Designing a minibinder against the flagellar chaperone FliS

The binder covers a largely helical surface of FliS, a flagellar secretion chaperone from Xanthomonadaceae. Leucine, valine and alanine make up much of this surface, with a tryptophan toward one end and scattered charged groups. The binder is a 66-residue chain with three helices joined by loops.

Target sequence: MPMSPRSHAAEYRQNHLEGKVMDADPHKLVSLLLAGACDRIRLAEACLEQGDQARKGKAIGEACAIVGHLDGSLDHEAGGEVAGNLSALYDYVVRRLTAANLHNDGQGLRESLSLLAEVDAAWNAIPAQQRQLQPNGGAA

Starting binder: MTLSEALAKMMSSRGEALLKKLFKAFEGVYIELVDDNDDDDEFLIDLKDAYESLKRYLMEQEAKNA

The structures are computed, and every effect on binding reflects a prediction model's assessment of the interface, with nothing measured. Each mutant is built on and compared with the reference, the best design up to that point. Changes always refer to binder residues, and their partners are marked as the target's.

1. L7M + D46K. L7, in the first helix, rests against target A122 and W123, while D46, in the third, touches target L32. Predicted affinity is lower. M7 keeps the leucine's partners and adds target L86, and K46 still meets target L32, but binder R14 loses target A78 and binder Y57 loses target A24. The flexible methionine or the reversed charge may shift the fit, though their effects cannot be separated.

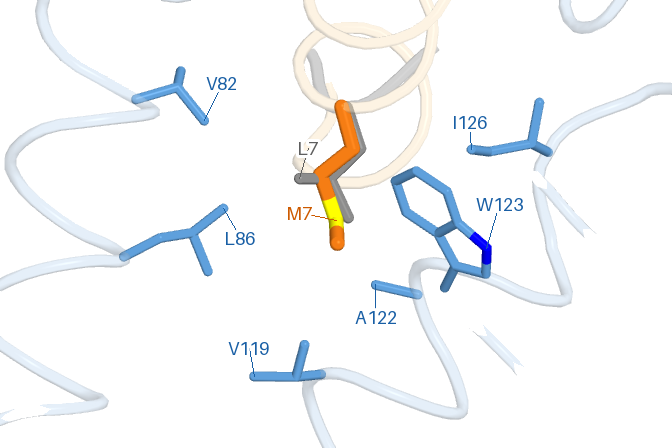
L7M near target L86, A122 and W123; in the close-ups, old side chains are gray, new ones orange and target residues blue. Dashes in these pictures mark polar contacts in a single prediction; the discussion ignores those that don't recur across predictions.

2. F43L + Y57E. Both lie in the third helix, F43 against target L32, G36, R40 and I66, and Y57 against target A24. The result is a large predicted loss, and the model cannot place the binder reliably. Target G36 has no side chain, leaving room that a flat ring probably fills better than leucine. Glutamate also puts a charge beside a nonpolar partner.

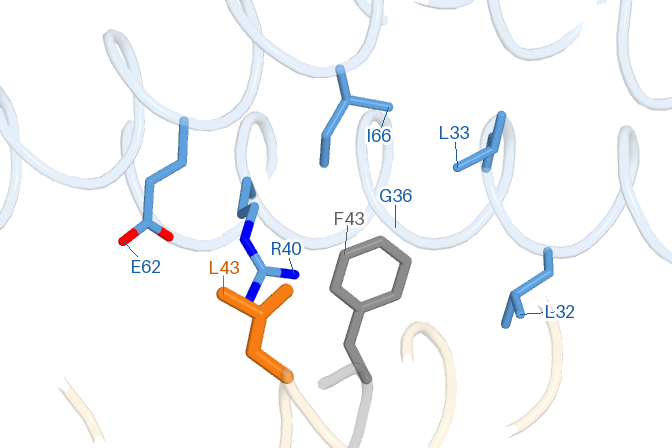
F43L overlaid on the reference pose, with target L32, G36, R40 and I66.

3. A6W + F26R. A6, in the first helix, touches target V82, and F26, in the second, sits among target L29, L32 and L33. This mutant is predicted to bind much worse, with no dependable docking arrangement. A cluster of leucines offers nothing to compensate arginine's charge, and tryptophan may be too large for the alanine's space. Either could be responsible.

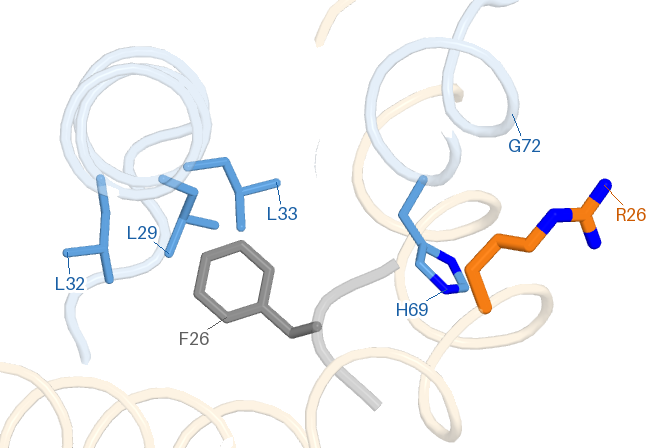
F26R overlaid on the reference pose, beside target L29, L32 and L33.

4. M1L + F26Y. M1, at the binder's tip, has no consistent partner, whereas F26 occupies the patch of target L29, L32 and L33. Predicted affinity is essentially unchanged, so the reference stays. L1 also lacks a steady contact. Y26 keeps the leucine contacts and hydrogen-bonds to the backbone of target L29. The ring seems to be what matters, and the new bond may only repay the cost of taking the hydroxyl out of water.

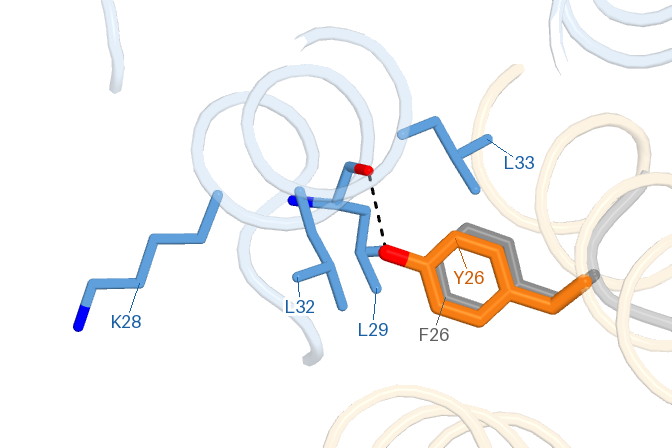
F26Y with target K28, L29, L32 and L33.

5. E5Q + L22M. E5, in the first helix, makes no regular contact, while L22, in the second, nestles against target P26, L29 and V30. The pair is expected to reduce affinity. Q5 remains uninvolved, M22 keeps target L29 and V30 but gives up P26, and binder R14 parts from target A78. Branched leucine plausibly fits this hollow better than methionine, although removing the charge at position 5 could contribute.

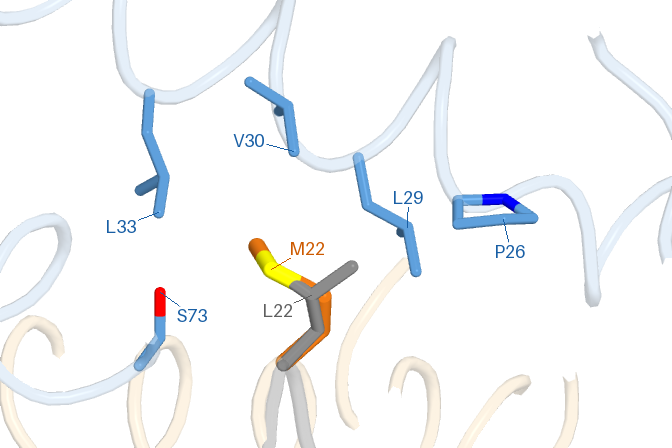
L22M with target P26, L29 and V30.

6. F26M + F43K. F26 covers target L29, L32 and L33, and F43 covers target L32, G36, R40 and I66. Predicted affinity is far lower, and the binder's position becomes uncertain. Both rings flanking target L32 are gone at once. Lysine also brings a positive charge close to target R40, which is likely to be unfavorable.

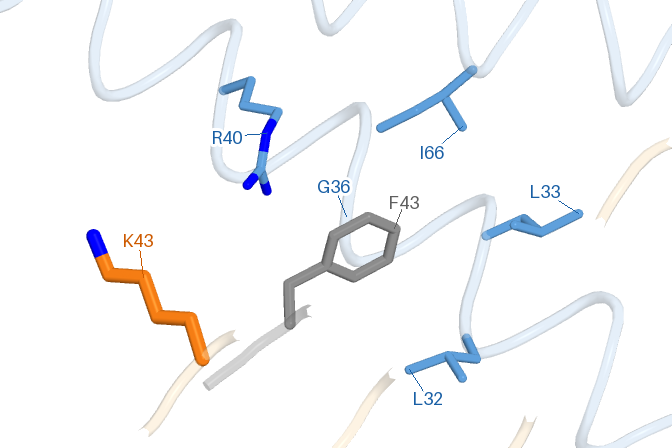
F43K overlaid on the reference pose, near target L32, G36, R40 and I66.

7. K21E + A25N + F43Y. In the second helix, K21 lies along target S73, L74 and D75, and A25 faces target H69; F43 occupies the site around target G36. There is a large predicted loss, with no trustworthy model of the complex. Glutamate may be repelled by target D75, and asparagine is both bulkier than alanine and less suited to a helix. The tyrosine's own effect cannot be read from this combination.

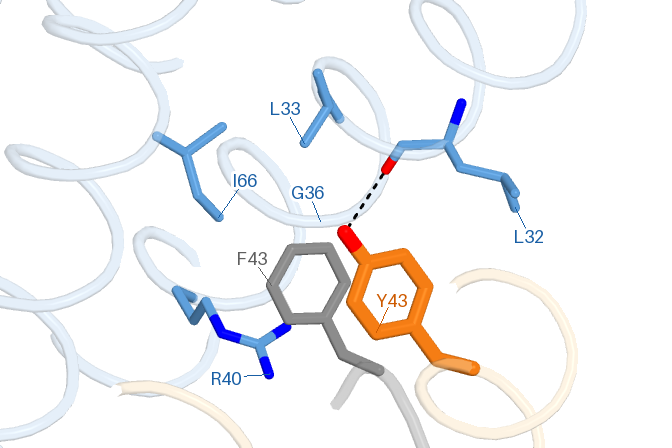
F43Y with target L32, L33, G36, R40 and I66.

8. M1V + S4Y. M1 has no steady partner, and S4, near the start of the first helix, touches target A122. The mutant is predicted to bind worse. V1 finds no partner either, Y4 meets target I126 instead of A122, and distant binder Y57 loses target A24. The ring may not fit where serine does, nudging the binder out of place.

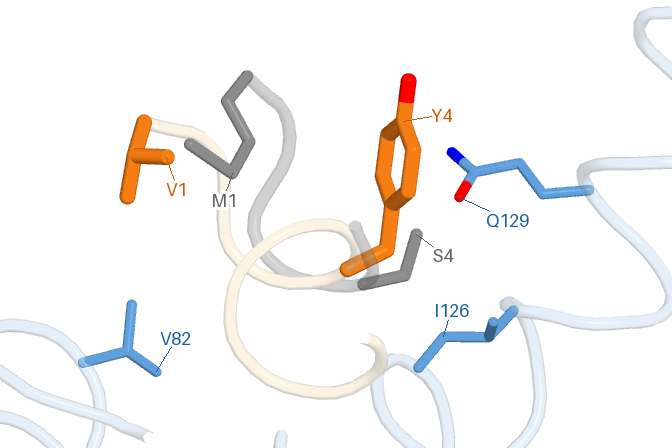
S4Y and M1V with target V82, I126 and Q129, the old binder overlaid on the new pose.

9. A8V + L22R + A25M. A8, in the first helix, touches target I126, L22 meets target P26, L29 and V30, and A25 faces target H69. These changes are expected to reduce affinity sharply, and no convincing placement emerges. Arginine in the nonpolar hollow at position 22 is the obvious suspect, but enlarging either alanine could also crowd the interface.

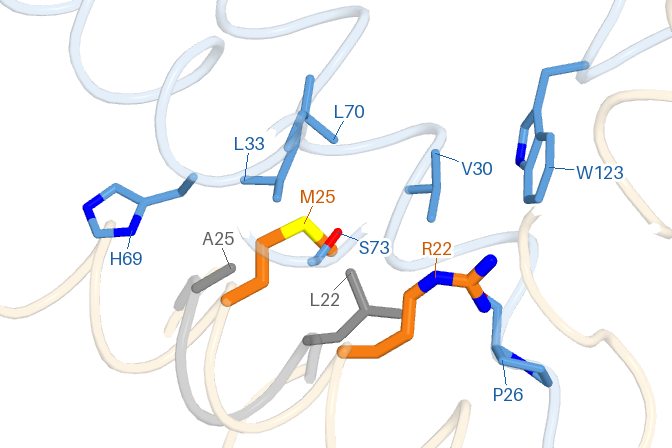
L22R and A25M near target P26, V30, H69 and S73.

10. L18V + L33G + F43Y. In the second helix, L18 touches target P26 and binder L33 touches target E62; F43 lies over target L32, G36, R40 and I66. Predicted affinity is much lower, and the docking is unresolved. Valine shortens the reach of position 18, while glycine removes a side chain and tends to loosen helices. Those effects could account for the result whatever the tyrosine does.

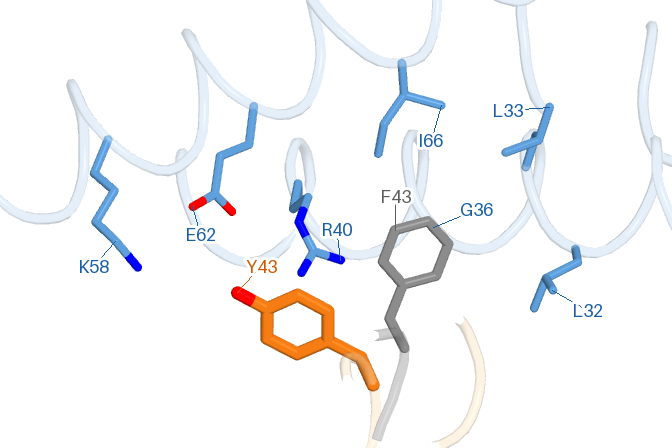
F43Y overlaid on the reference pose, with target L32, G36, R40 and I66.

11. R14K + A25Y. R14, in the loop after the first helix, forms a salt bridge with target D75 and touches target A78, while A25 sits against target H69. A large predicted loss follows, without a reliable pose. Lysine preserves the charge, so the more drastic change is at position 25, where tyrosine probably lacks room. Asparagine and methionine there also accompanied predicted losses, though never alone.

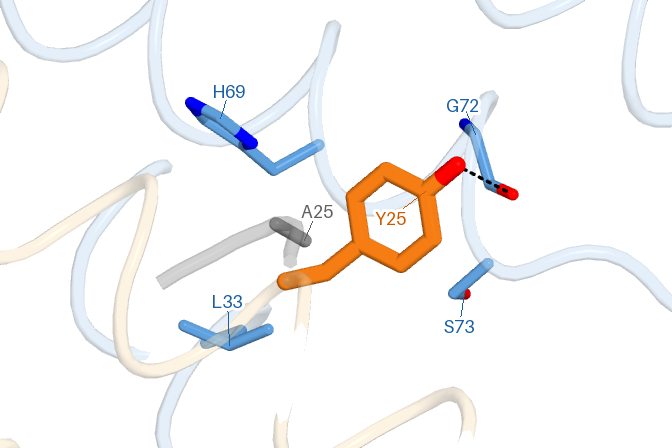
A25Y with target H69, G72 and S73.

12. A8Q + S12F + D41S. A8 contacts target I126, S12 in the same helix has no regular partner, and D41, in the loop before the third helix, forms a salt bridge with target R40. The mutant is predicted to bind far worse, and the model settles on no clear placement. Serine cannot supply the charge pairing, and the larger side chains may crowd the stretch around target I126, but the cause remains open.

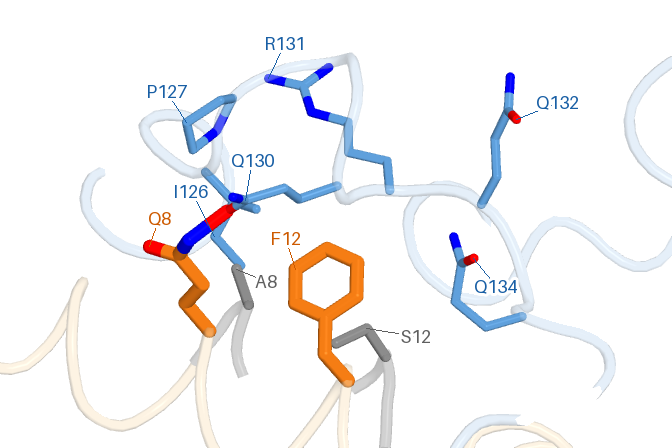
S12F and A8Q near target I126, Q130, R131 and Q132.

13. L18Y + N37L + F43M. L18 touches target P26, N37 in the second loop hydrogen-bonds to target K58 and E62, and F43 sits by target G36 and I66. Predicted affinity is again much lower, with the binder's location in doubt. Leucine cannot make asparagine's side-chain hydrogen bonds, and methionine lacks the flat face of a ring. With both as plausible causes, little can be said about Y18.

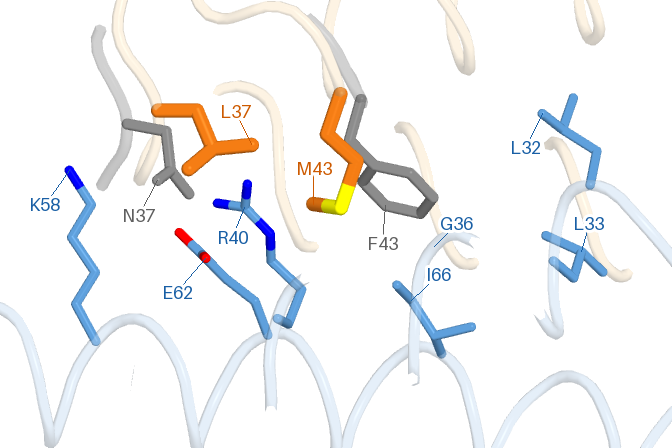
F43M and N37L with target G36, R40, K58, E62 and I66.

14. M10Q + L18R + L47Q. M10, in the first helix, lies on target G79 and A83, L18 meets target P26, and L47, in the third helix, only grazes target L32 and L33. The outcome is a large predicted loss, and the complex cannot be modelled with confidence. All three changes put polar or charged groups in place of hydrophobic ones, which may undermine the binder's own core as well as its interface.

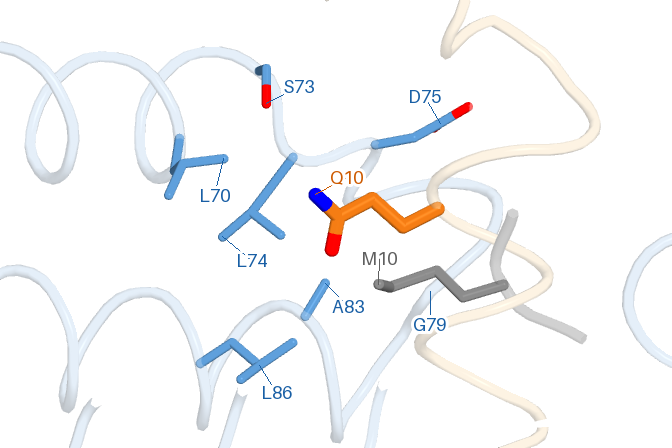
M10Q with target L74, G79, A83 and L86.

15. S4R + R14S + L22N. S4 touches target A122, R14 engages target D75 and A78, and L22 fills the space by target P26, L29 and V30. The combination is expected to reduce affinity greatly, and it yields no credible pose. Asparagine is a poor match for that nonpolar space, serine leaves little side chain at position 14, and arginine may crowd position 4. Their shares cannot be assigned.

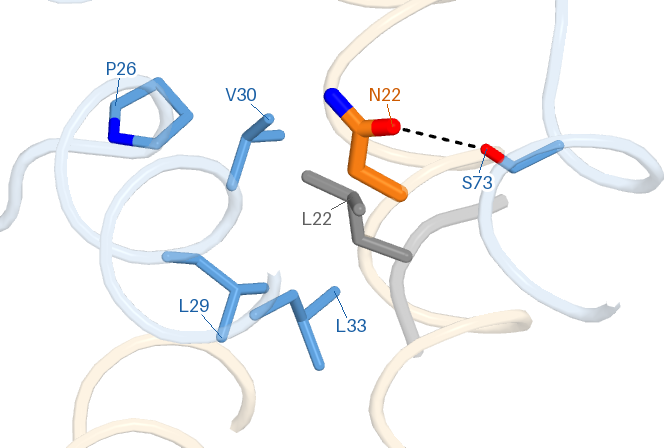
L22N with target P26, L29 and V30.

16. M11F + R14F. M11, in the first helix, contacts target P26, H27, W123 and I126, while R14 pairs with target D75 and touches A78. Predicted affinity is far higher, and this mutant becomes the reference. F11 keeps target P26, H27 and W123 and exchanges I126 for Q130, R131 and L133. F14 lies across target L74, D75, A78 and G79. Nearby, binder L3 gains target E118, binder M10 trades target G79 for L86, and binder S13 hydrogen-bonds to the backbone of target A78. The rings probably bury more surface, though neither can be credited alone. The salt bridge appears dispensable in this setting.

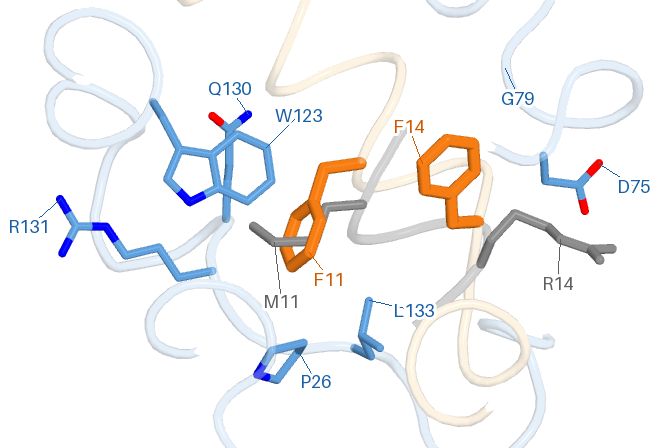
M11F and R14F with target P26, D75, G79, W123, R131 and L133.

17. F26S + N37E + L54W. F26 sits among target L29, L32 and L33, N37 hydrogen-bonds to target K58 and E62, and L54, in the third helix, touches target L29. Against the new reference, this is a large predicted loss. S26 just brushes target L29, and E37 has no steady partner. W54 spans target A24, P26 and L29, and binder V29, L33 and F43 pick up contacts, but binder M10, F14 and L22 shed some. The added packing apparently cannot make up for the vacated leucine patch and missing hydrogen bonds.

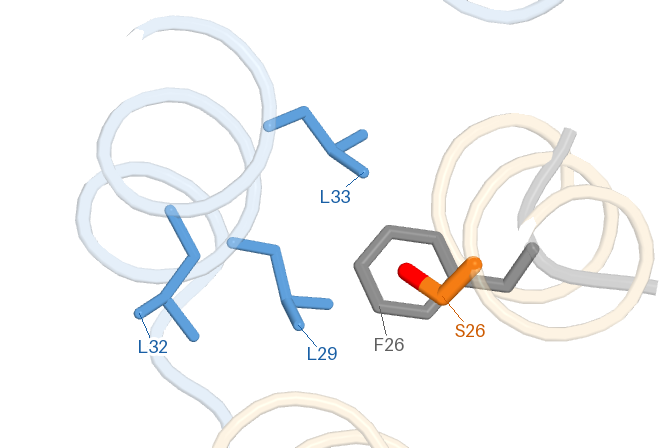
F26S with target L29, L32 and L33.

18. L18W + F43Y + D46E. In the reference, L18 makes only glancing contact with target P26, S73 and L133. F43 covers target L32, G36, R40 and I66, and D46 touches target L32. There is a predicted gain, and all three changes are kept. W18 lies against target P26, V30, D75 and L133 and hydrogen-bonds to the backbone of target S73. Y43 retains the phenylalanine's contacts and hydrogen-bonds to the backbone of target L32, which E46 still touches. Binder L3, F14 and L22 lose target E118, L74 and V30, respectively. Tryptophan filling a loosely occupied site is a likely contributor, though it is not tested alone. Tyrosine can evidently be accommodated at position 43, suggesting that the predicted losses in mutants 7 and 10 arise from their other changes or their different background.

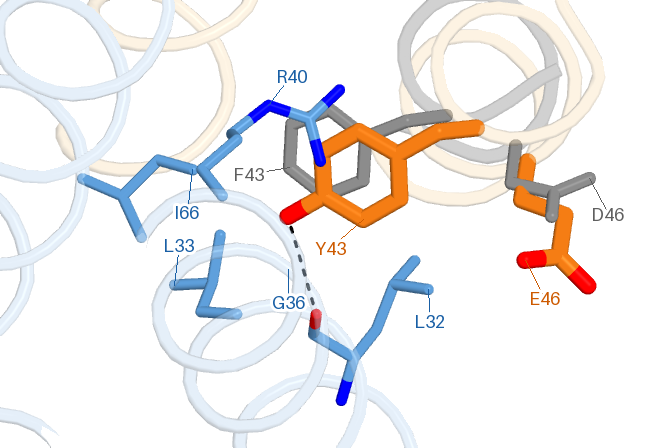
F43Y and D46E with target L32, G36, R40 and I66.

Mutant 18 is the best design overall, carrying M11F + R14F + L18W + F43Y + D46E. It is predicted to bind far better than the start, with a confidently modelled interface.

Final binder: MTLSEALAKMFSSFGEAWLKKLFKAFEGVYIELVDDNDDDDEYLIELKDAYESLKRYLMEQEAKNA

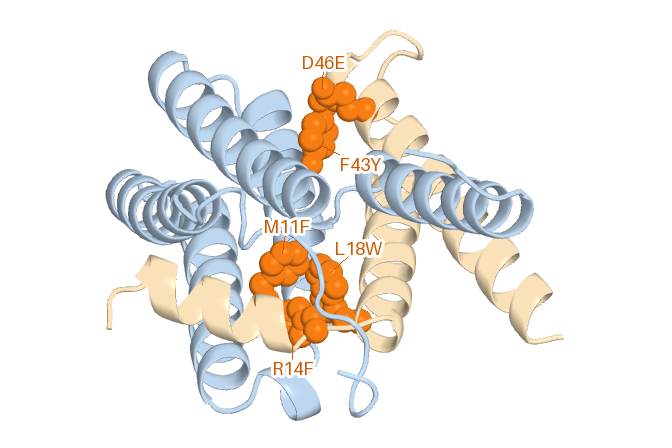
The final complex, with the target pale blue, the binder pale orange and side chains that differ from the start as orange spheres.

The predictions favor a binder that lays aromatic rings along this surface, though each preference comes from combined changes. Phenylalanines at binder positions 11 and 14 cover target P26 and W123 and the region of target D75 and A78. Tryptophan at 18 spans target P26, V30 and L133 while bonding to the target backbone. Positions 26 and 43 suit phenylalanine or tyrosine, flanking target L32.

Between the rings, the models favor leucine at binder position 22, hydrophobic residues at 7 and 10, and small side chains at 4, 6, 8 and 25. At the polar edge, they support keeping binder N37 against target K58 and E62, and K21 near target D75. They argue against charged or polar side chains in the nonpolar sites, removing the rings at 26 or 43, and adding bulk where a small residue already meets the target.